Changing a minibinder against glucosamine 6-phosphate N-acetyltransferase

The target is glucosamine 6-phosphate N-acetyltransferase from Aphanomyces.

Target sequence: MVVTWQFAGALSDLSVTTLYEIMQLRAKVFIVEQACVYLDLDGYDKACVHVIGTSATGGDAKIVAYARVLPPHTKGNSQQVPMIGRVVVAPEARGQGLASELMVKAMDVCTERWPQGGIAISAQVHLESFYSRLGFHTTSAEPYDDDGIMHIDMHRP

Starting binder sequence: MTELEREIREAVKELLRLAKEKGKEGFWDPDDMYSFQAVIRRGPEFMDEEDLRGALAVVSRDIEEFSEEVNERHDRIKRLLEELIEERRRR

Predicted starting complex, target first:
């Protein structure tokens, strides 16, 4: 599968159709697929860098991968470094290592824009080994419940 | 929930336990794990064909870092998912 990568630094850089498709993908995976009732549109999307992977496989171009990068301080003083979240790959694009490629693109945004201090994530506990291979290490003392799924905080220098 | 659906759920649970015991769970991507969580938490009986094909794609990948035993469990889940998809298409 060939994926074209696009980066948008503000919502105004996205067409309405692209924004809709991003939110559709997030809702399909995080709410419907995971059977998790929560408010995915949490107010941080306006101020983030959107990392978007598009594939034309099967005719029309569609978004198959997405992540958001929250600049430092987006969540207040407790967030000192950029934070990657909403990491998602469409079901039809899974099984090809695309989430690793997506993370590399998001990490490149972080290091280019904010070269000091590293990168933070809030990761589902069962994904700790995956993020560890990307250079993240766990910083939280204990796992915590985030909308019914246990999470840990991780940091990459 | 049908017997096939129950069998898929239990096979995925077994796969994840085995992979954790062998230290191999980190080779799945986050969205691979979302597909497995959908099977375990939500259940195959509530997954549409697109979701089932997502899980199918995950287990159709051969991973050299996995032991033969882990990859054999991938193959079993693959066959069960293919059967469930085919069964639903007959109606």
């Amino acid at each position: 599968m060939v994926v074209t990568w696009q980066f948008a630094g503000a919502l105004s850089d996205l067409s309405v159709t692209t924004l809709y498709e991003i939110m559709q993908l997030r809702a399909k995976v995080f709410i419907v697929e995971q059977a998790c009732v929560y408010l995915d549109l949490d107010g941080y999307d306006k101020a983030c860098v959107h990392v978007i992977g598009t594939s034309a496989t099967g005719g029309d171009a569609k978004i198959v991968a997405y992540a958001r990068v929250l600049p430092p301080h987006t969540k207040g003083n407790s967030q000192q470094v950029p934070m990657i979240g909403r990491v998602v790959v469409a079901p039809e694009a899974r099984g090809q290592g695309l989430a690793s490629e997506l993370m590399v693109k998001a990490m490149d945004v972080c290091t280019e824009r904010w070269p000091q201090g590293g990168i933070a994530i809030s990761a589902q506990v069962h994904l700790e080994s995956f993020y560890s291979r990307l250079g993240f290490h766990t910083t939280s003392a204990e796992p915590y419940d985030d909308d019914g799924i246990m999470h840990i905080d991780m940091h990459r220098p | 929930m049908t017997e096939l659906e129950r069998e898929i759920r239990e096979a995925v649970k077994e796969l994840l336990r085995l992979a954790k015991e062998k230290g191999k769970e980190g080779f799945w991507d986050p969205d691979d794990m979302y597909s497995f969580q959908a099977v375990i938490r939500r259940g195959p009986e509530f997954m549409d064909e697109e979701d089932l094909r997502g899980a199918l794609a995950v287990v159709s990948r051969d991973i050299e870092e996995f032991s033969e035993e882990v990859n054999e469990r991938h193959d079993r889940i693959k066959r069960l998912l293919e059967e469930l998809i085919e069964e639903r298409r007959r109606r």

Every complex described here is a computed model, and every binding outcome is predicted rather than measured.

What do D32G, A38V and R42Y, all in the binder's second helix, do together? D32 grazes target R94 and G95, A38 rests against target E33, and R42 lies on target V32.

The variant ranks worse than the starting design, which remains the running best. It cannot be placed reliably on the target, so its contacts are unknown. Glycine may loosen the helix, but this round cannot separate the three changes.

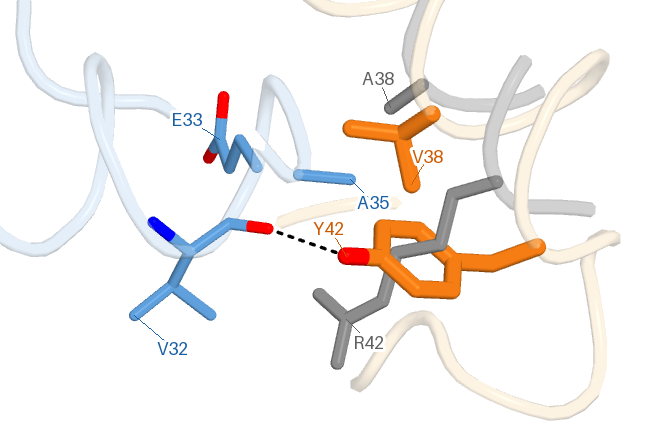
Binder changes R42Y and A38V near target V32, E33 and A35, with old side chains gray, new ones orange and target residues blue. The close-ups each come from a single predicted structure, whose polar contacts are dashed; the description keeps to bonds found in a majority of the models.

How does the binder fare with D31V in helix 2 and G54W and A57D in helix 3? D31 nestles against target V88, V89 and R94, hydrogen bonding to the V89 backbone and, through its own backbone, to R94. G54 brushes target P91 and R94, and A57 brushes target R94 and G95.

Predicted affinity is far lower, and no dependable binding geometry emerges. Valine cannot make aspartate's side-chain hydrogen bond, and tryptophan may crowd the target, though neither cause is isolated.

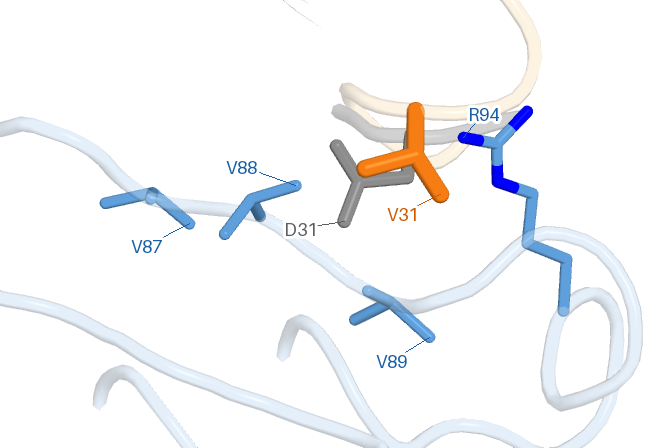
Binder change D31V beside target V87, V88, V89 and R94.

What follows from S35D and Q37Y in helix 2 with E50G in helix 3? Binder S35 hydrogen bonds to target R94, Q37 does so to target Q124 and H126, and E50 sits near the like charge of target E92.

The modelled interface deteriorates sharply, leaving the binder's placement uncertain. Disturbing the two hydrogen-bonding positions may outweigh any relief from charge repulsion.

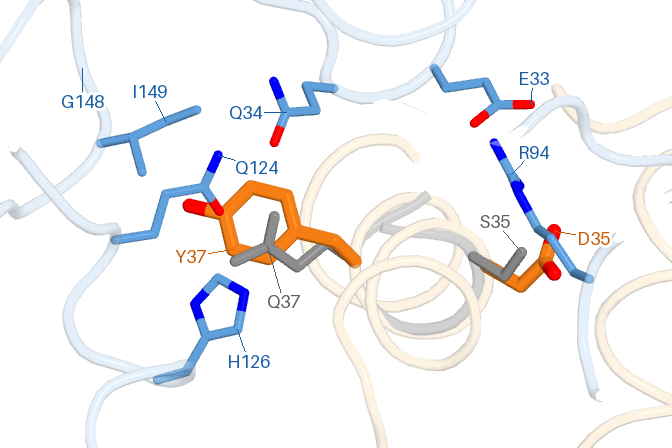
Binder changes Q37Y and S35D with target E33, Q34, R94, Q124 and H126.

What is the effect of R41K in helix 2? The binder's arginine makes only glancing contact with target Q34, G148 and I149.

Predicted affinity is about the same, and R41 stays. The lysine hydrogen bonds to the backbone of target Q34, and one long, positive side chain seems to serve as well as the other.

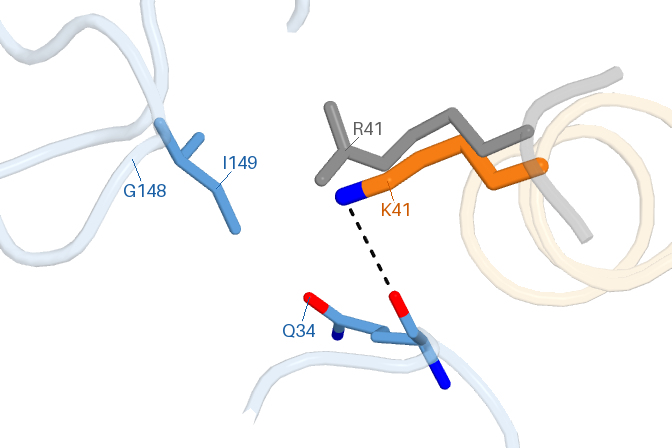
Binder change R41K near target Q34, G148 and I149.

What happens when Q37N shortens the helix 2 side chain that hydrogen bonds to target Q124 and H126?

The design ranks about level with the running best, so the change is not kept. N37 instead touches and hydrogen bonds to target Q34, while binder Y34 gains contact with target V87 and V88. The new interactions may roughly repay the lost ones.

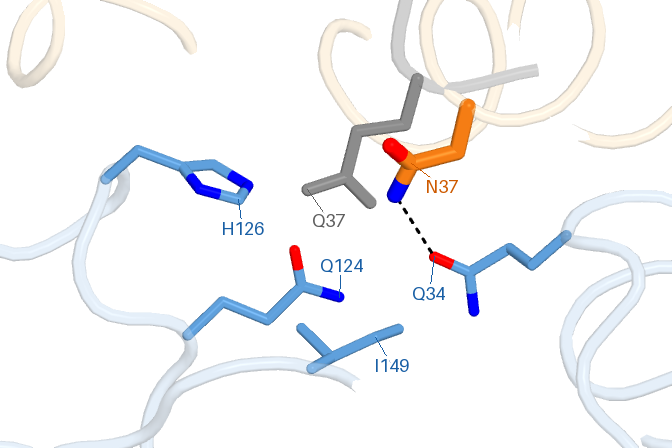
Binder change Q37N among target Q34, Q124, H126 and I149.

How do D31T in helix 2 and E50R and G54S in helix 3 affect the binder? D31 lies against target V88, V89 and R94, E50 is near target E92, and G54 skims target P91 and R94.

The combination is expected to hurt, and the model settles on no clear pose. Threonine is polar but branched and uncharged, so it may be a poor substitute for D31, although the other changes could contribute.

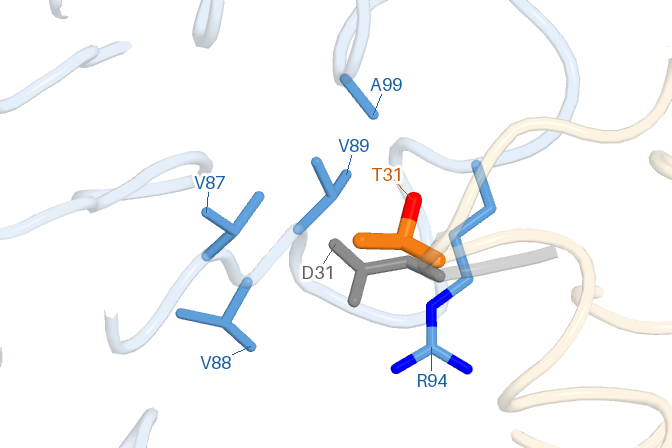
Binder change D31T with target V87, V88, V89, R94 and A99.

What does D48E do in a binder loop, where the aspartate has no lasting contact with the target?

Predicted affinity is essentially unchanged, and D48 is retained. Glutamate finds no steady partner either, which probably explains why extra length with the same charge matters little.

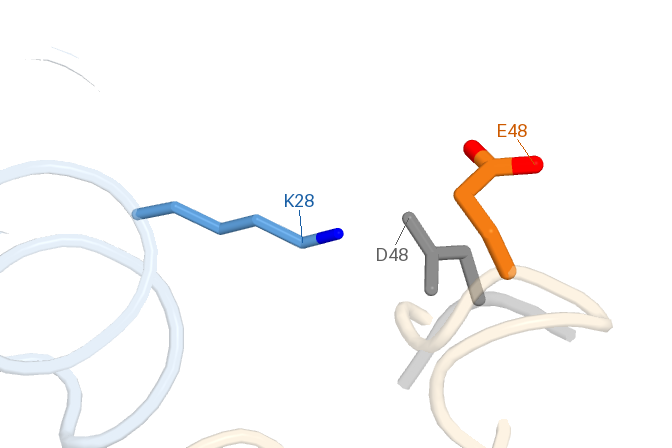
Binder change D48E near target K28.

What comes of combining the loop change D29L with Y34R and R42L in helix 2? Binder D29 touches target A99, Y34 sits against target V29, F30 and Q34, and R42 meets target V32.

Predicted affinity decreases greatly, with no trustworthy pose to inspect. One plausible cause is that a charged arginine suits the target's valine and phenylalanine less well than an aromatic ring does, but Y34R is not tested alone.

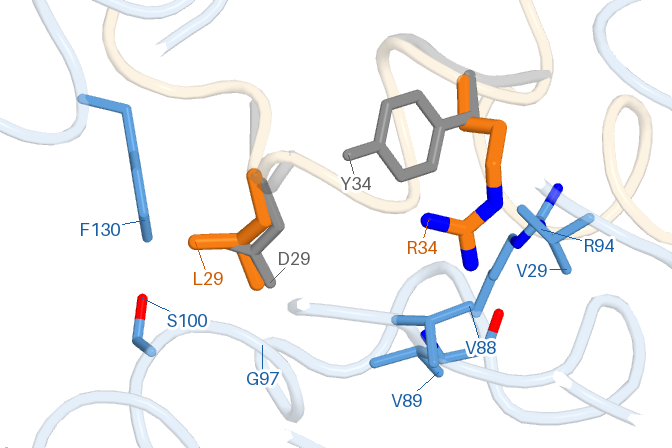
Binder changes Y34R and D29L, laid onto the earlier design's pose, with target V29, V88, V89, R94 and F130.

How does D31F perform alone? It replaces the helix 2 aspartate that contacts target V88 and hydrogen bonds with target V89 and R94.

It ranks worse, and its position on the target is unresolved. Here the loss belongs to a single change. Despite the nearby valines, the site appears to prefer a small side chain that can accept a hydrogen bond from the target backbone.

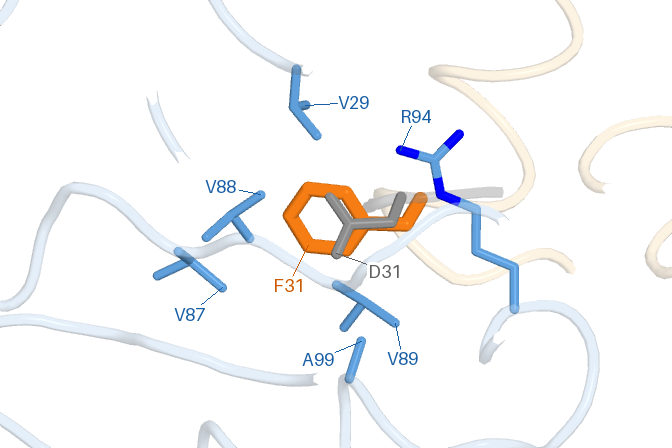
Binder change D31F among target V29, V87, V88, V89, R94 and A99.

What if Q37M puts a nonpolar side chain in place of the helix 2 glutamine that hydrogen bonds to target Q124 and H126?

The change is expected neither to help nor to hurt, and it is not carried forward. M37 only brushes target H126, suggesting that the glutamine's hydrogen bonds bring little net benefit.

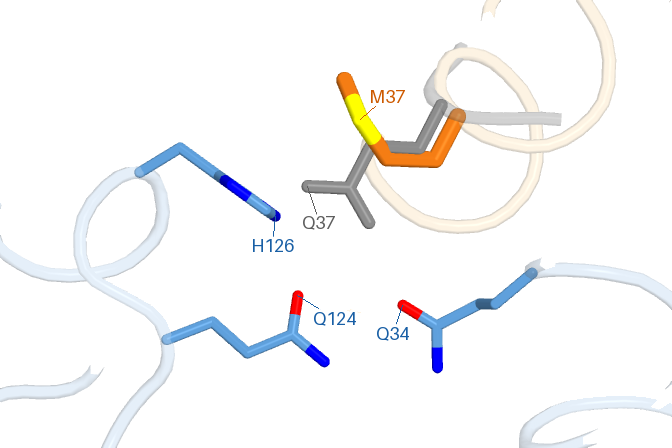
Binder change Q37M beside target Q34, Q124 and H126.

Where do F27W in a loop and D31I and A38E in helix 2 leave the binder? F27 lightly touches target R133, D31 contacts target V88, V89 and R94, and A38 rests on target E33.

The variant ranks far worse and yields no reliable complex. Isoleucine cannot reproduce the aspartate's side-chain hydrogen bond, and E38 may repel target E33. Either could contribute, as could the larger ring at binder position 27.

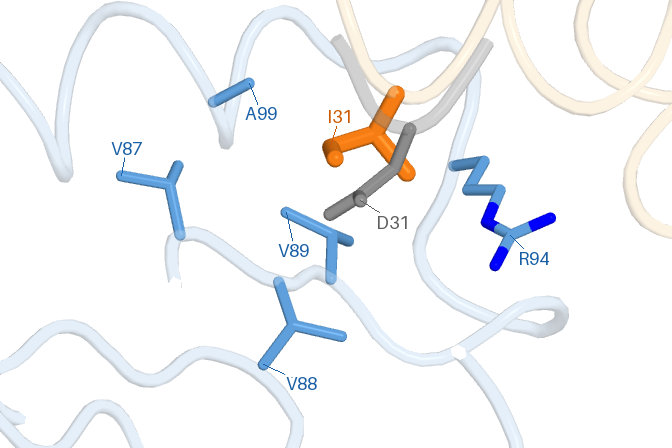
Binder change D31I with target V87, V88, V89, R94 and A99.

What results from G26Y in a loop with D31Y and M33I in helix 2? The backbone of binder G26 hydrogen bonds to target R133, D31 sits by target V88, V89 and R94, and M33 lies against target H126 and L127.

Predicted affinity is much lower, and the new contacts cannot be read with confidence. The result fits a poor tolerance for rings at binder position 31, though losing a flexible glycine or methionine may also matter.

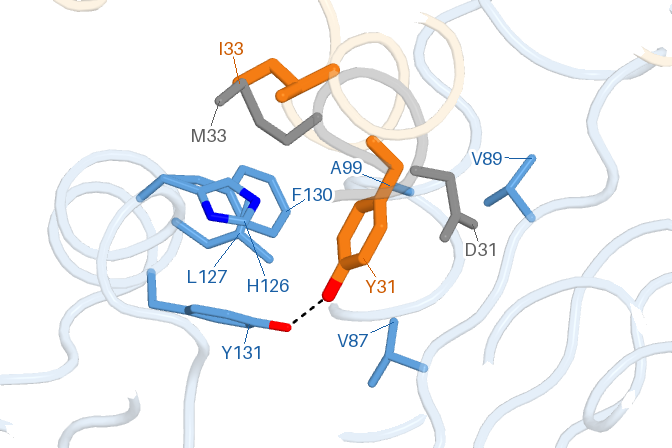
Binder changes D31Y and M33I near target V87, V89, H126, L127 and F130.

What does R42L do by itself in helix 2, where the binder's arginine leans on target V32?

The modelled interface improves, and this design becomes the running best. L42 contacts both V32 and E33 of the target. Elsewhere, binder D31 gains a hydrogen bond to the backbone of target G95, and binder R41 settles against target Q34. Leucine probably fits the valine and the carbon portion of the glutamate more snugly. Its earlier appearance alongside D29L and Y34R shows how a group of changes can hide a useful one.

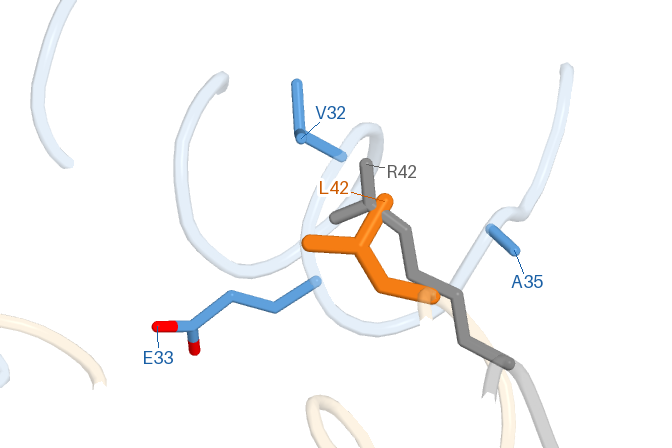
Binder change R42L beside target V32, E33 and A35.

With L42 in place, how does D31F fare? In the running best, this helix 2 aspartate touches target V89 and R94 and hydrogen bonds to the backbone of target G95.

Predicted affinity decreases steeply, so D31 stays. No convincing pose is found, but the likely reason is again that a bulky ring cannot replace a compact hydrogen bond acceptor.

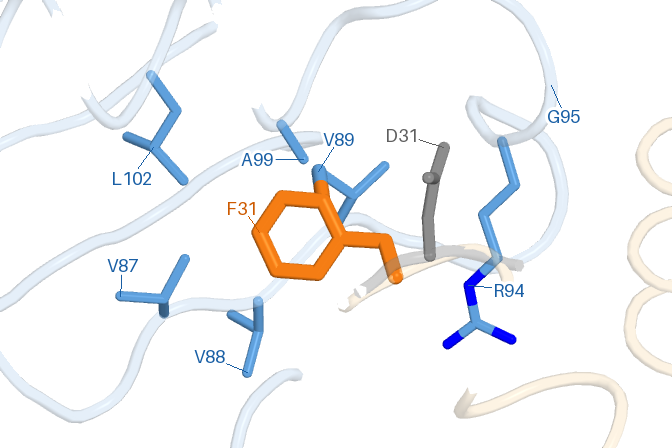
Binder change D31F with target V87, V88, V89, R94, G95 and A99.

What happens when K20E, P30F and D51S are added to the running best? Binder K20, in helix 1, has no steady target partner. P30, in helix 2, rests on target A99, L127 and F130. D51, in helix 3, forms a salt bridge with target K28 but lies near the negative charge of target E33.

The design ranks far better and becomes the running best. Binder F30 keeps the proline's contacts and also reaches target V87, S51 hydrogen bonds to target E33, and E20 makes no steady contact. Binder E50 gains a salt bridge with target K28. Binder Y34 gains a hydrogen bond to target Q124 and loses one to the backbone of target V87, while binder D31 loses its packing against target V89. The phenylalanine plausibly fills a hydrophobic patch more fully, and the serine may turn repulsion into attraction, but no single change can take the credit.

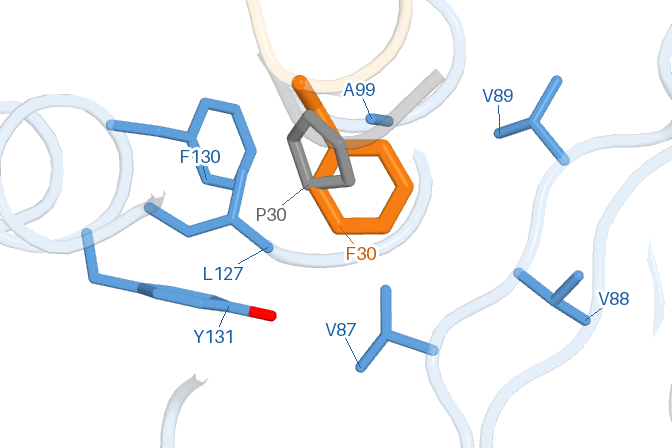
Binder change P30F among target V87, A99, L127, F130 and Y131.

The best design overall carries K20E, P30F, R42L and D51S. Its interface is confidently modelled, and its predicted affinity is far higher than that of the start.

Final binder sequence: MTELEREIREAVKELLRLAEEKGKEGFWDFDDMYSFQAVIRLGPEFMDEESLRGALAVVSRDIEEFSEEVNERHDRIKRLLEELIEERRRR

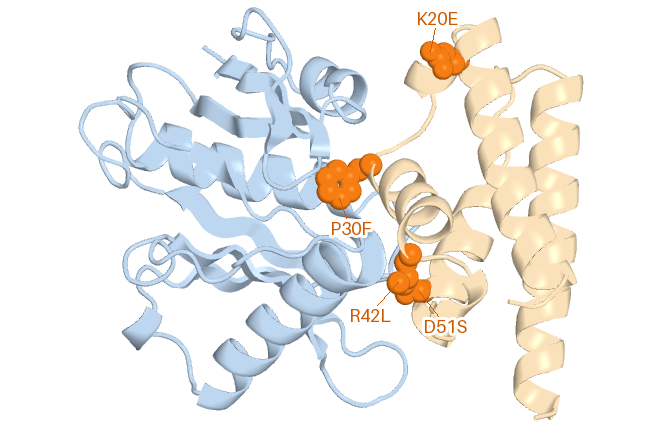
The whole final complex, with the target pale blue, the binder pale orange and side chains that differ from the start as orange spheres.

The predictions favor an interface carried mainly by the binder's second helix. The clearest evidence supports aspartate at position 31, beside target R94 and the G95 backbone, and leucine at 42, against target V32 and E33. The best design also places aromatic rings at 30, on target V87, A99, L127 and F130, and at 34, on target V29, F30 and Q34. It keeps methionine at 33, against target H126 and L127, and serine at 35, hydrogen bonded to target R94. In helix 3, a small neutral polar residue at 51 faces target E33, while binder E50 and loop residue D48 pair with target K28. Support for the choices at 30, 33, 34, 35, 50 and 51 comes only from combined changes.

Binder positions 37, 41 and 48 tolerate the single substitutions tried. The predictions disfavor phenylalanine at 31 and, less certainly, other bulky or branched residues there, arginine at 34, and negative charge close to target E33.